The starting design was a helical minibinder of 93 residues, set against a minor capsid protein from Eubacteriales (possibly just one domain of it).

Target sequence: MDKGKEPLDKNWKSSTIKYDTQLFAENQIEFMKEIGISINFSNISDDDYVAIEEKVSEYLQKKGFNEDYSPNEDGKMCESILDML

Starting binder: SNLSPEEAAEARRERRIRRRYKVKHQIPLDKMQEILEEKFGDEDTEAVREARRAIREKGEEKERLMANPDPTEEEMERLFQELKELLARVEAL

Structure prediction before any mutation:
């Protein structure tokens, strides 16, 4: 009798292990808000994931590296977020 | 996902390495273009033409490397070192 339930994210790829949207850590969410990502972090759509990837990647490139080409703290935050995608 | 935990971790590490090199390759290219624009503008001396050609050729090498589905870390590092060497020459103009 539980066959009528669909995943909340209907664009989920089929796999052997399925999760609802993995919640980002609180500090990751705060960072994304600070750099201008305005989405509903309680219900992240496929378009929202694209926006996160694009904006966080752009921020990483522009602000995430020191002059010696090492990642700074913002860069490490960006990388941690992108690893979730 | 069909990947094992070990395979997933390795894939994540590989993506992180590629992202880092994408940035490391682009930064010196952008900087050289800024230097040429700011210091030389529309100047057409032999030295400036040679620098523009070298920058374009390295940009093409970057594009070929990015089109490669499985570049080695050695290839990515080599291009990065060559870009830094070219940047030093452009800075010295």
């Amino acid at each position: 009798m539980d066959k009528g339930k669909e995943p909340l994210d209907k664009n989920w790829k089929s796999s052997t292990i399925k999760y609802d949207t993995q919640l980002f850590a609180e500090n990751q969410i705060e960072f994304m808000k600070e750099i201008g990502i305005s989405i509903n972090f309680s219900n992240i759509s496929d378009d929202d994931y694209v926006a996160i990837e694009e904006k966080v990647s752009e921020y990483l490139q522009k602000k995430g590296f020191n002059e010696d080409y090492s990642p700074n703290e913002d860069g490490k935050m960006c990388e941690s977020i992108l690893d979730m995608l | 996902s069909n990947l094992s935990p070990e395979e997933a971790a390795e894939a994540r590490r590989e993506r992180r390495i590629r992202r880092r090199y994408k940035v490391k390759h682009q930064i010196p290219l952008d900087k050289m273009q800024e230097i040429l624009e700011e210091k030389f503008g529309d100047e057409d001396t032999e030295a400036v033409r040679e620098a523009r050609r070298a920058i374009r050729e390295k940009g093409e090498e970057k594009e070929r490397l990015m089109a490669n589905p499985d570049p080695t870390e050695e290839e990515m590092e080599r291009l990065f070192q060559e870009l830094k060497e070219l940047l030093a020459r452009v800075e010295a103009l």

Helix 1 of the binder made most of the contacts. Arg16 and Arg19 formed salt bridges with target Asp83, Arg20 formed one with target Glu79, and Arg12 rested against Asp83. Further along, Val23 lay on target Gln61 and Phe65, while Lys24, Ile27 and, from helix 3, Phe80 gathered around Tyr69 in a target loop.

All structures and effects described here were computed, not measured in experiments. Each variant was compared with its parent, the best design up to that point.

## Variant 1: positions 27 and 28

Ile27 to Leu came together with Pro28 to Val. The isoleucine had rested on target Tyr69, which the proline only grazed. Predicted affinity rose, and this variant became the parent. Leu27 reached both Phe65 and Tyr69 of the target, and Val28 settled against Tyr69. Binder Val23 and Lys24 picked up target Leu60 and Phe65, respectively, while Arg20 lost its packing against Glu79 but kept the salt bridge. Better coverage of the aromatic rings probably helped, as might removing a proline from a helix, but neither substitution can be credited alone.

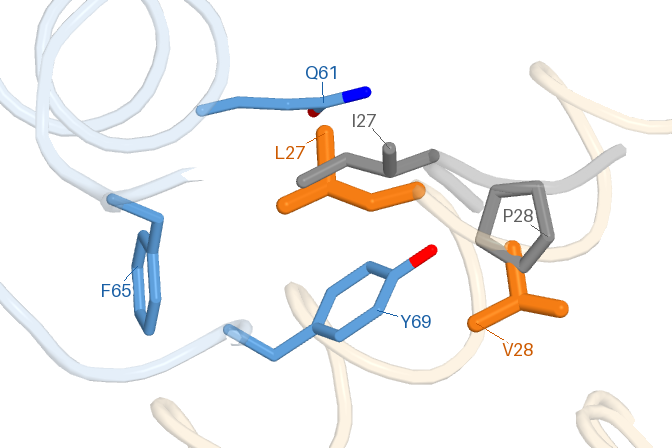
Ile27 to Leu and Pro28 to Val near target Gln61, Phe65 and Tyr69, with old side chains gray, new ones orange and target residues blue. The close-ups each come from a single predicted structure, whose polar contacts are dashed; the text follows the consensus of the predictions, so the two can differ.

## Variant 2: position 20

The substitution was Arg20 to Asn. In the parent, this arginine lay across target Phe65 and Pro71 and paired with Glu79. Computed binding went down sharply. Asn20 still touched Phe65, but it lost Pro71 and offered Glu79 only a hydrogen bond. A short, neutral amide apparently could not replace arginine's reach and charged tip.

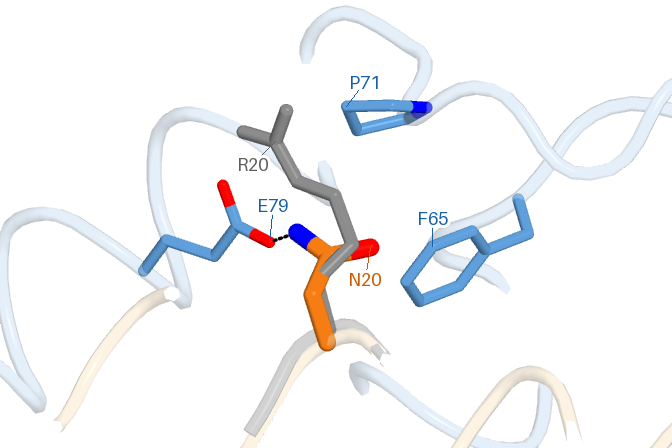
Arg20 to Asn, with target Phe65, Pro71 and Glu79.

## Variant 3: position 87

In helix 3, Leu87, which only brushed target Tyr69, was changed to Trp. The variant ranked far lower, and its position on the target could not be modelled reliably. The large indole may have crowded the loop or the binder's own helices.

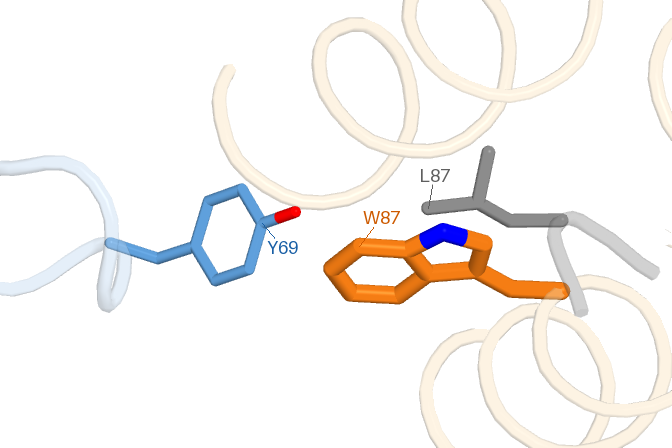
Leu87 to Trp beside target Tyr69.

## Variant 4: position 20

Arg20 to Ile put a branched hydrocarbon in place of the side chain spanning target Phe65, Pro71 and Glu79. This was predicted to impair binding severely, and no dependable arrangement emerged. Isoleucine cannot form a salt bridge, so hydrophobicity alone seemed insufficient here.

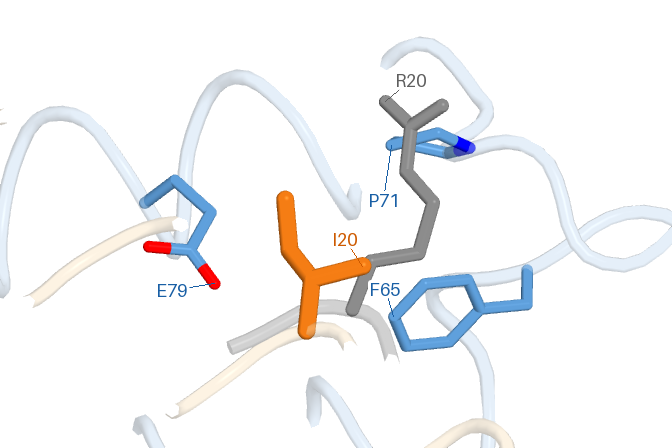
Arg20 to Ile near target Phe65, Pro71 and Glu79.

## Variant 5: position 12

Arg12, by now only in marginal contact with target Asp83, became Thr. The change was predicted to boost binding and was carried forward. Thr12 sat against Asp83. With Arg16 and Arg19 already pairing with that carboxylate, a third arginine may have been surplus, and a compact residue may have fitted more easily.

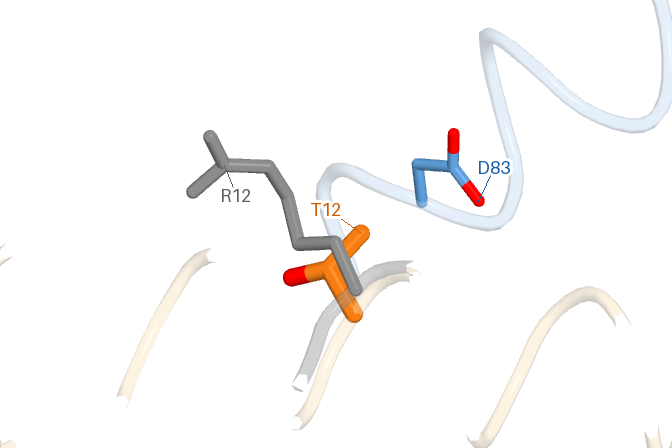
Arg12 to Thr next to target Asp83.

## Variant 6: position 20

Arg20 to Ile was tried on the parent carrying Thr12, where the arginine still contacted target Phe65, Pro71 and Glu79. Predicted affinity fell steeply, again without a trustworthy model of the complex. Thr12 evidently did not make the arginine dispensable.

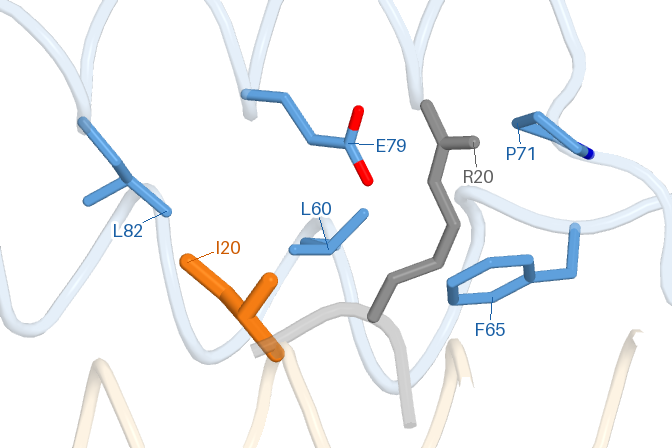
Arg20 to Ile amid target Leu60, Phe65, Pro71, Glu79 and Leu82.

## Variant 7: position 80

Binder Phe80, which leaned on target Tyr69 from helix 3, was replaced with Lys. Computed binding dropped a long way, and the binder's placement became uncertain. A flexible, charged chain was probably a poor stand-in for a nonpolar ring against the tyrosine.

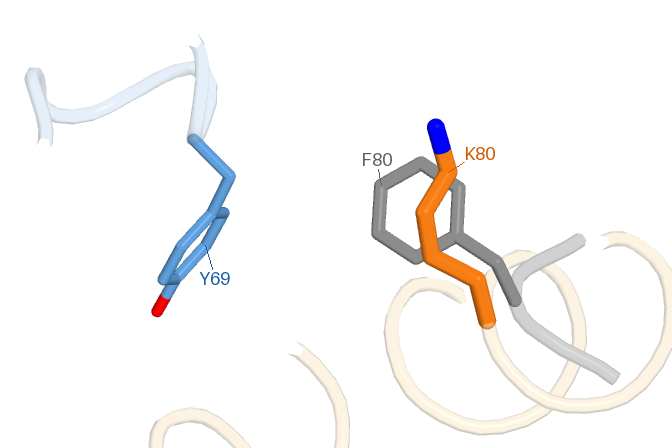
Phe80 to Lys beside target Tyr69.

## Variant 8: position 12

Thr12 to Phe put an aromatic ring where threonine had nestled against target Asp83. The result ranked far below the parent. Phe12 hardly reached Asp83, much like the earlier arginine, which suggests that large side chains sit poorly here.

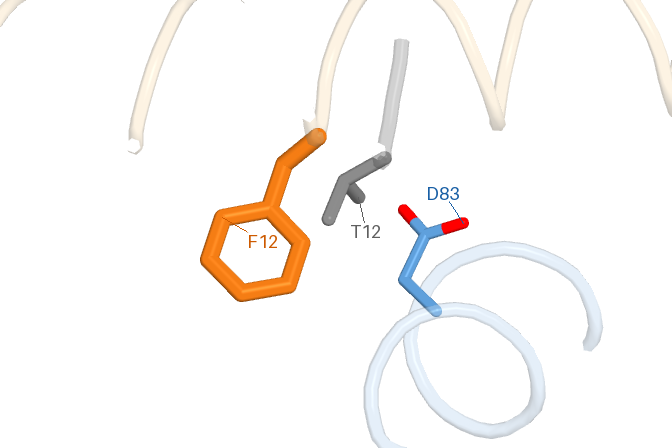
Thr12 to Phe near target Asp83.

## Variant 9: positions 26 and 80

This variant combined Gln26 to Asn with Phe80 to Tyr. The glutamine had skimmed target Gln61, and the phenylalanine had pressed on Tyr69. Together they were predicted to diminish binding greatly, with no clear binding mode. Like lysine, tyrosine brought a polar group to position 80, which may be unwelcome, though Asn26 could also be responsible.

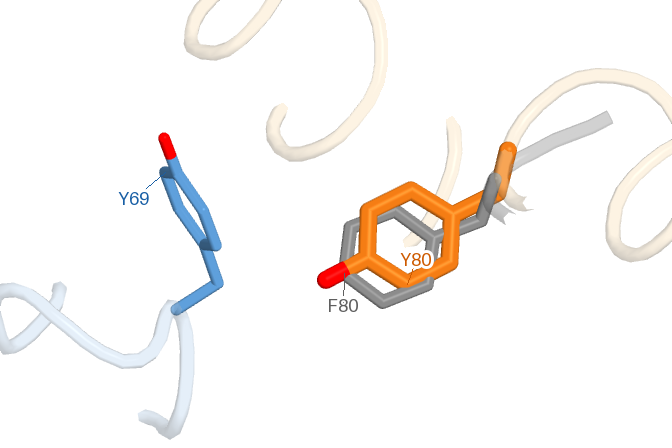
Phe80 to Tyr, with target Tyr69.

## Variant 10: positions 24 and 27

Lys24 to Glu was paired with Leu27 to Val. Both old residues had lain against target Phe65 and Tyr69. The pair ranked much lower and could not be placed with confidence. Glutamate may have been repelled by this acidic target, and valine may have been too short to cover both rings. The two effects could not be separated.

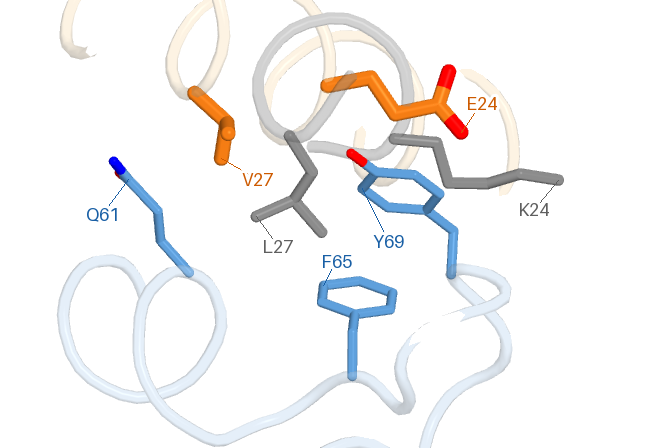
Lys24 to Glu and Leu27 to Val near target Gln61, Phe65 and Tyr69.

## Variant 11: positions 19 and 26

Arg19 to Asn accompanied Gln26 to Ser. Arg19 had stretched over target Leu60 and Leu82 and bridged to Asp83, whereas Gln26 had little contact with Gln61. Predicted affinity fell heavily. Asn19 made no lasting contact, and Ser26 stayed marginal. Binder Arg15 gained a hydrogen bond to the backbone of target Asp83, but Lys24 left Phe65. Losing the arginine is the likelier cause, although this pair did not isolate it.

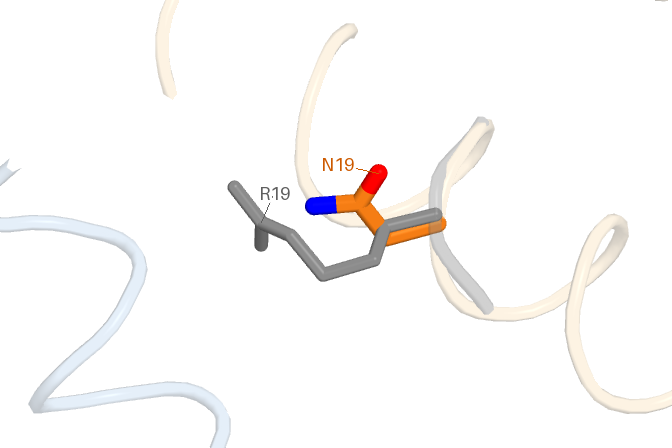
Arg19 to Asn, with the old binder overlaid on the new pose and no target residue near enough to draw.

## Variant 12: position 16

Arg16, which ran along target Glu79 and formed a salt bridge with Asp83, became Tyr. A large drop in computed binding followed, and the modelled complex was unreliable. A neutral ring between two carboxylates presumably gave up valuable charge pairing.

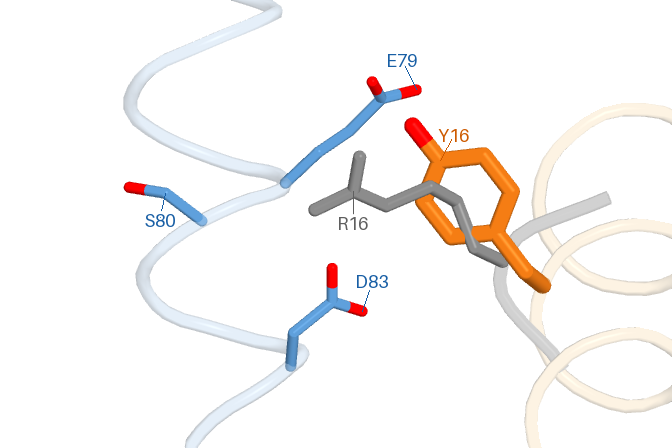
Arg16 to Tyr, with target Glu79, Ser80 and Asp83.

## Variant 13: positions 15 and 28

Arg15 to Phe and Val28 to Ala were made together. Arg15 had only glanced off target Asp83 and Leu85, while Val28 sat on Tyr69. This variant ranked lower. Phe15 found no stable partner, and Ala28 scarcely reached Tyr69. Binder Arg20 traded packing on target Pro71 for Glu79, and Lys24 lost Phe65. Thinner coverage of the loop could explain the decline, but Phe15 may have contributed.

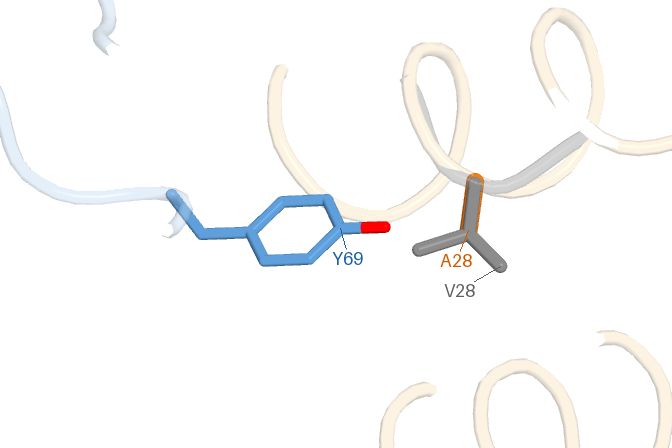
Val28 to Ala near target Tyr69, with the old binder overlaid on the new pose.

## Variant 14: positions 15 and 16

Arg15 to Asn came with Arg16 to Lys. The first arginine was peripheral to target Asp83 and Leu85, and the second engaged Glu79 and Asp83. The combination was predicted to impair binding badly and gave no convincing pose. Lysine kept the charge at 16, so arginine's broader hydrogen bonding may matter, although removing the charge at 15 is another explanation.

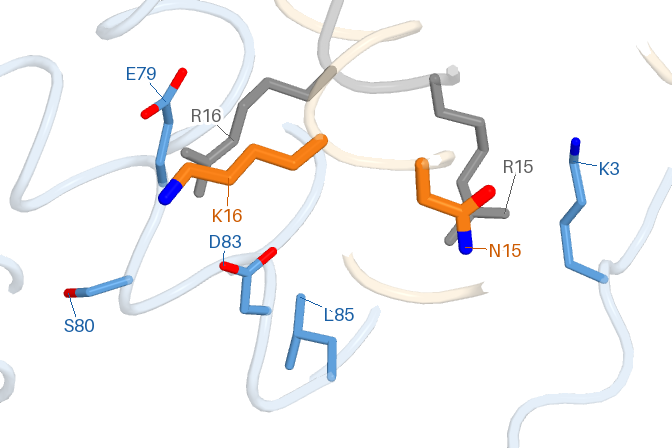
Arg15 to Asn and Arg16 to Lys near target Lys3, Glu79, Ser80, Asp83 and Leu85.

## Variant 15: position 19

Arg19 to Gln was made alone, replacing the side chain that met target Leu60, Leu82 and Asp83. Computed binding went far down, and the binder's position was left in doubt. Glutamine is shorter and uncharged, so it probably could not both cover the leucines and hold the aspartate.

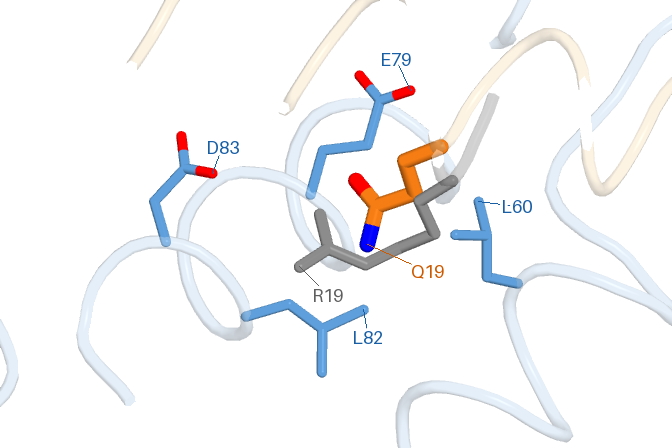
Arg19 to Gln among target Leu60, Glu79, Leu82 and Asp83.

## Variant 16: position 24

Lys24, lying against target Phe65 and Tyr69, was changed to Gln. This was predicted to improve binding, and the variant took over as parent. Gln24 stayed on Phe65 and formed a hydrogen bond to the backbone of Tyr69, while binder Leu87 closed in on that tyrosine. The lysine had made no salt bridge, so a neutral amide able to grip the loop's backbone was plausibly more useful.

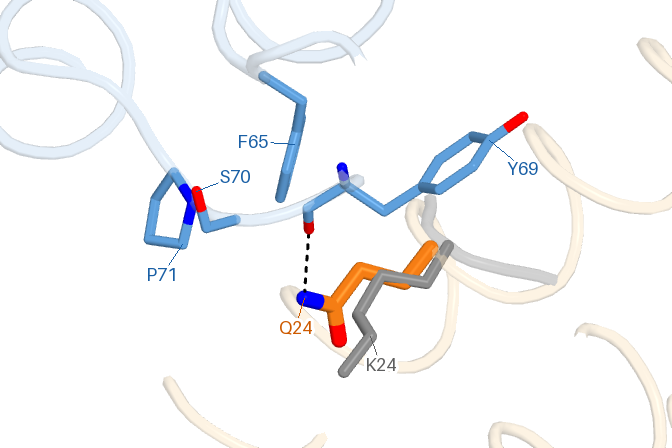
Lys24 to Gln, with target Phe65, Tyr69, Ser70 and Pro71.

## Variant 17: position 16

Arg16 to Tyr was repeated with Gln24 present, again removing the arginine that met target Glu79 and Asp83. It ranked far lower. This time the contacts could be read: Tyr16 lay against both acids and hydrogen bonded to Glu79, but the salt bridge was gone. Binder Thr12 left Asp83, and Arg20 shifted its packing from Phe65 to Glu79. The new contacts apparently could not repay the lost ion pair.

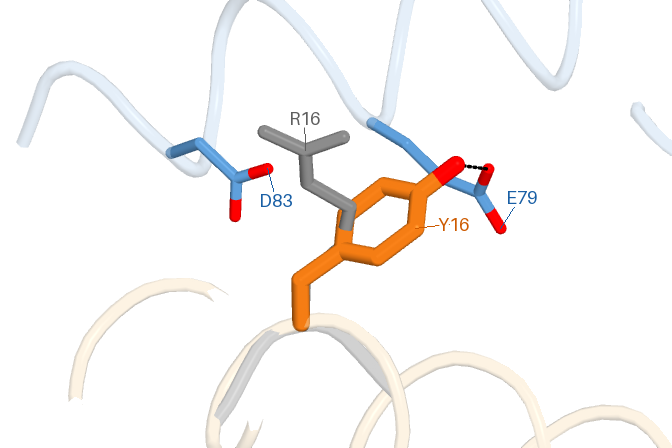
Arg16 to Tyr near target Glu79 and Asp83, with the old binder overlaid on the new pose.

## Variant 18: position 20

Arg20 to Lys kept the charge on the residue contacting target Phe65, Pro71 and Glu79. Predicted affinity fell markedly. Lys20 preserved both nonpolar contacts but not the salt bridge, and binder Arg19 paired with Glu79 instead. Together with the Asn and Ile results, this suggests a need for arginine's length and guanidinium group.

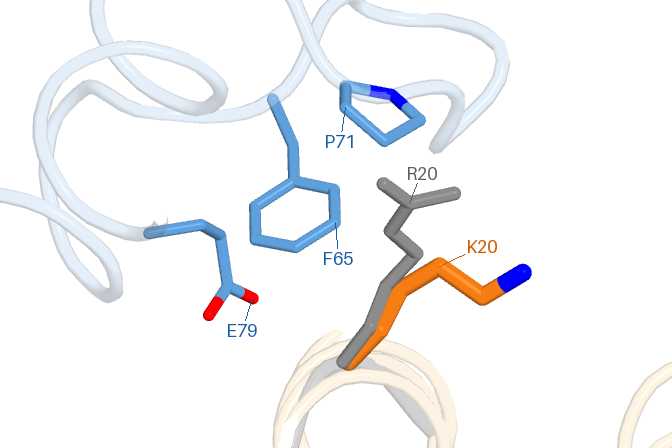
Arg20 to Lys, with target Phe65, Pro71 and Glu79.

## Variant 19: position 19

Arg19 to Ala trimmed away the side chain touching target Leu60, Leu82 and Asp83. The substitution was predicted to diminish binding strongly. Ala19 had no consistent contact, and binder Arg20 also lost its salt bridge to target Glu79. Arg19 may therefore help position its neighbour as well.

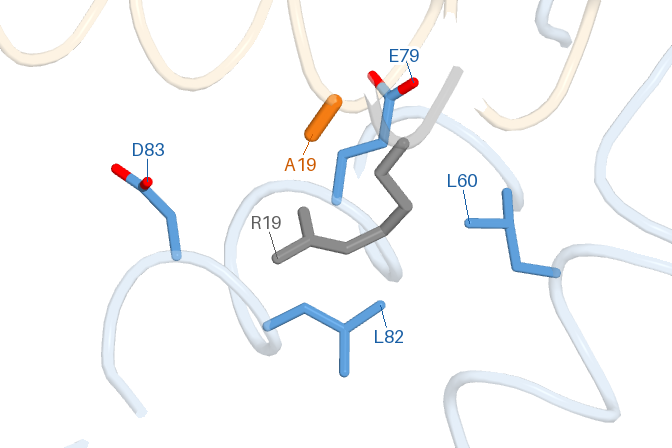
Arg19 to Ala near target Leu60, Glu79, Leu82 and Asp83.

## The best design and what the target wants

Variant 16 was the best overall, carrying Arg12 to Thr, Lys24 to Gln, Ile27 to Leu and Pro28 to Val. It ranked far higher than the starting design, and its interface was predicted with confidence.

Final binder: SNLSPEEAAEATRERRIRRRYKVQHQLVLDKMQEILEEKFGDEDTEAVREARRAIREKGEEKERLMANPDPTEEEMERLFQELKELLARVEAL

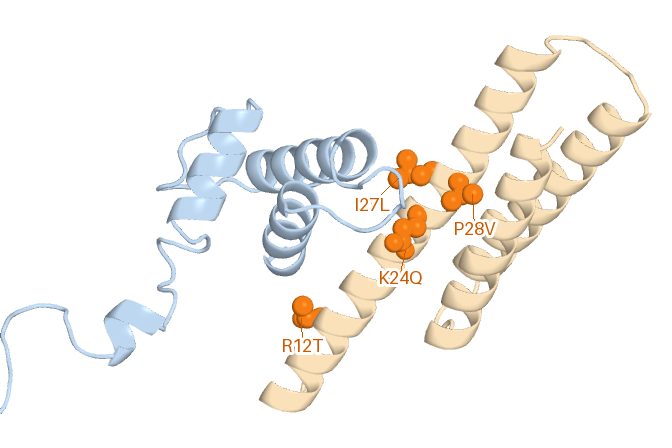
The final complex, with the target pale blue, the binder pale orange and the side chains that differ from the start as orange spheres.

The predictions favored arginine at binder positions 16, 19 and 20, facing target Glu79 and Asp83. Arg19 and Arg20 also covered nonpolar surface, on Leu60 and Leu82 and on Phe65 and Pro71, respectively. Every variant replacing one of these three ranked far lower, even with lysine. At nearby position 12, compact threonine was preferred to arginine or phenylalanine.

Around target Phe65 and Tyr69, the predictions favored close nonpolar packing from binder Val23, Leu27, Val28, Phe80 and Leu87, plus a glutamine at 24 that hydrogen bonded to the loop's backbone. They argued against lysine at 80 and tryptophan at 87. Tyrosine at 80, glutamate at 24 and smaller residues at 27 or 28 also looked best avoided, though each was tested only alongside another substitution.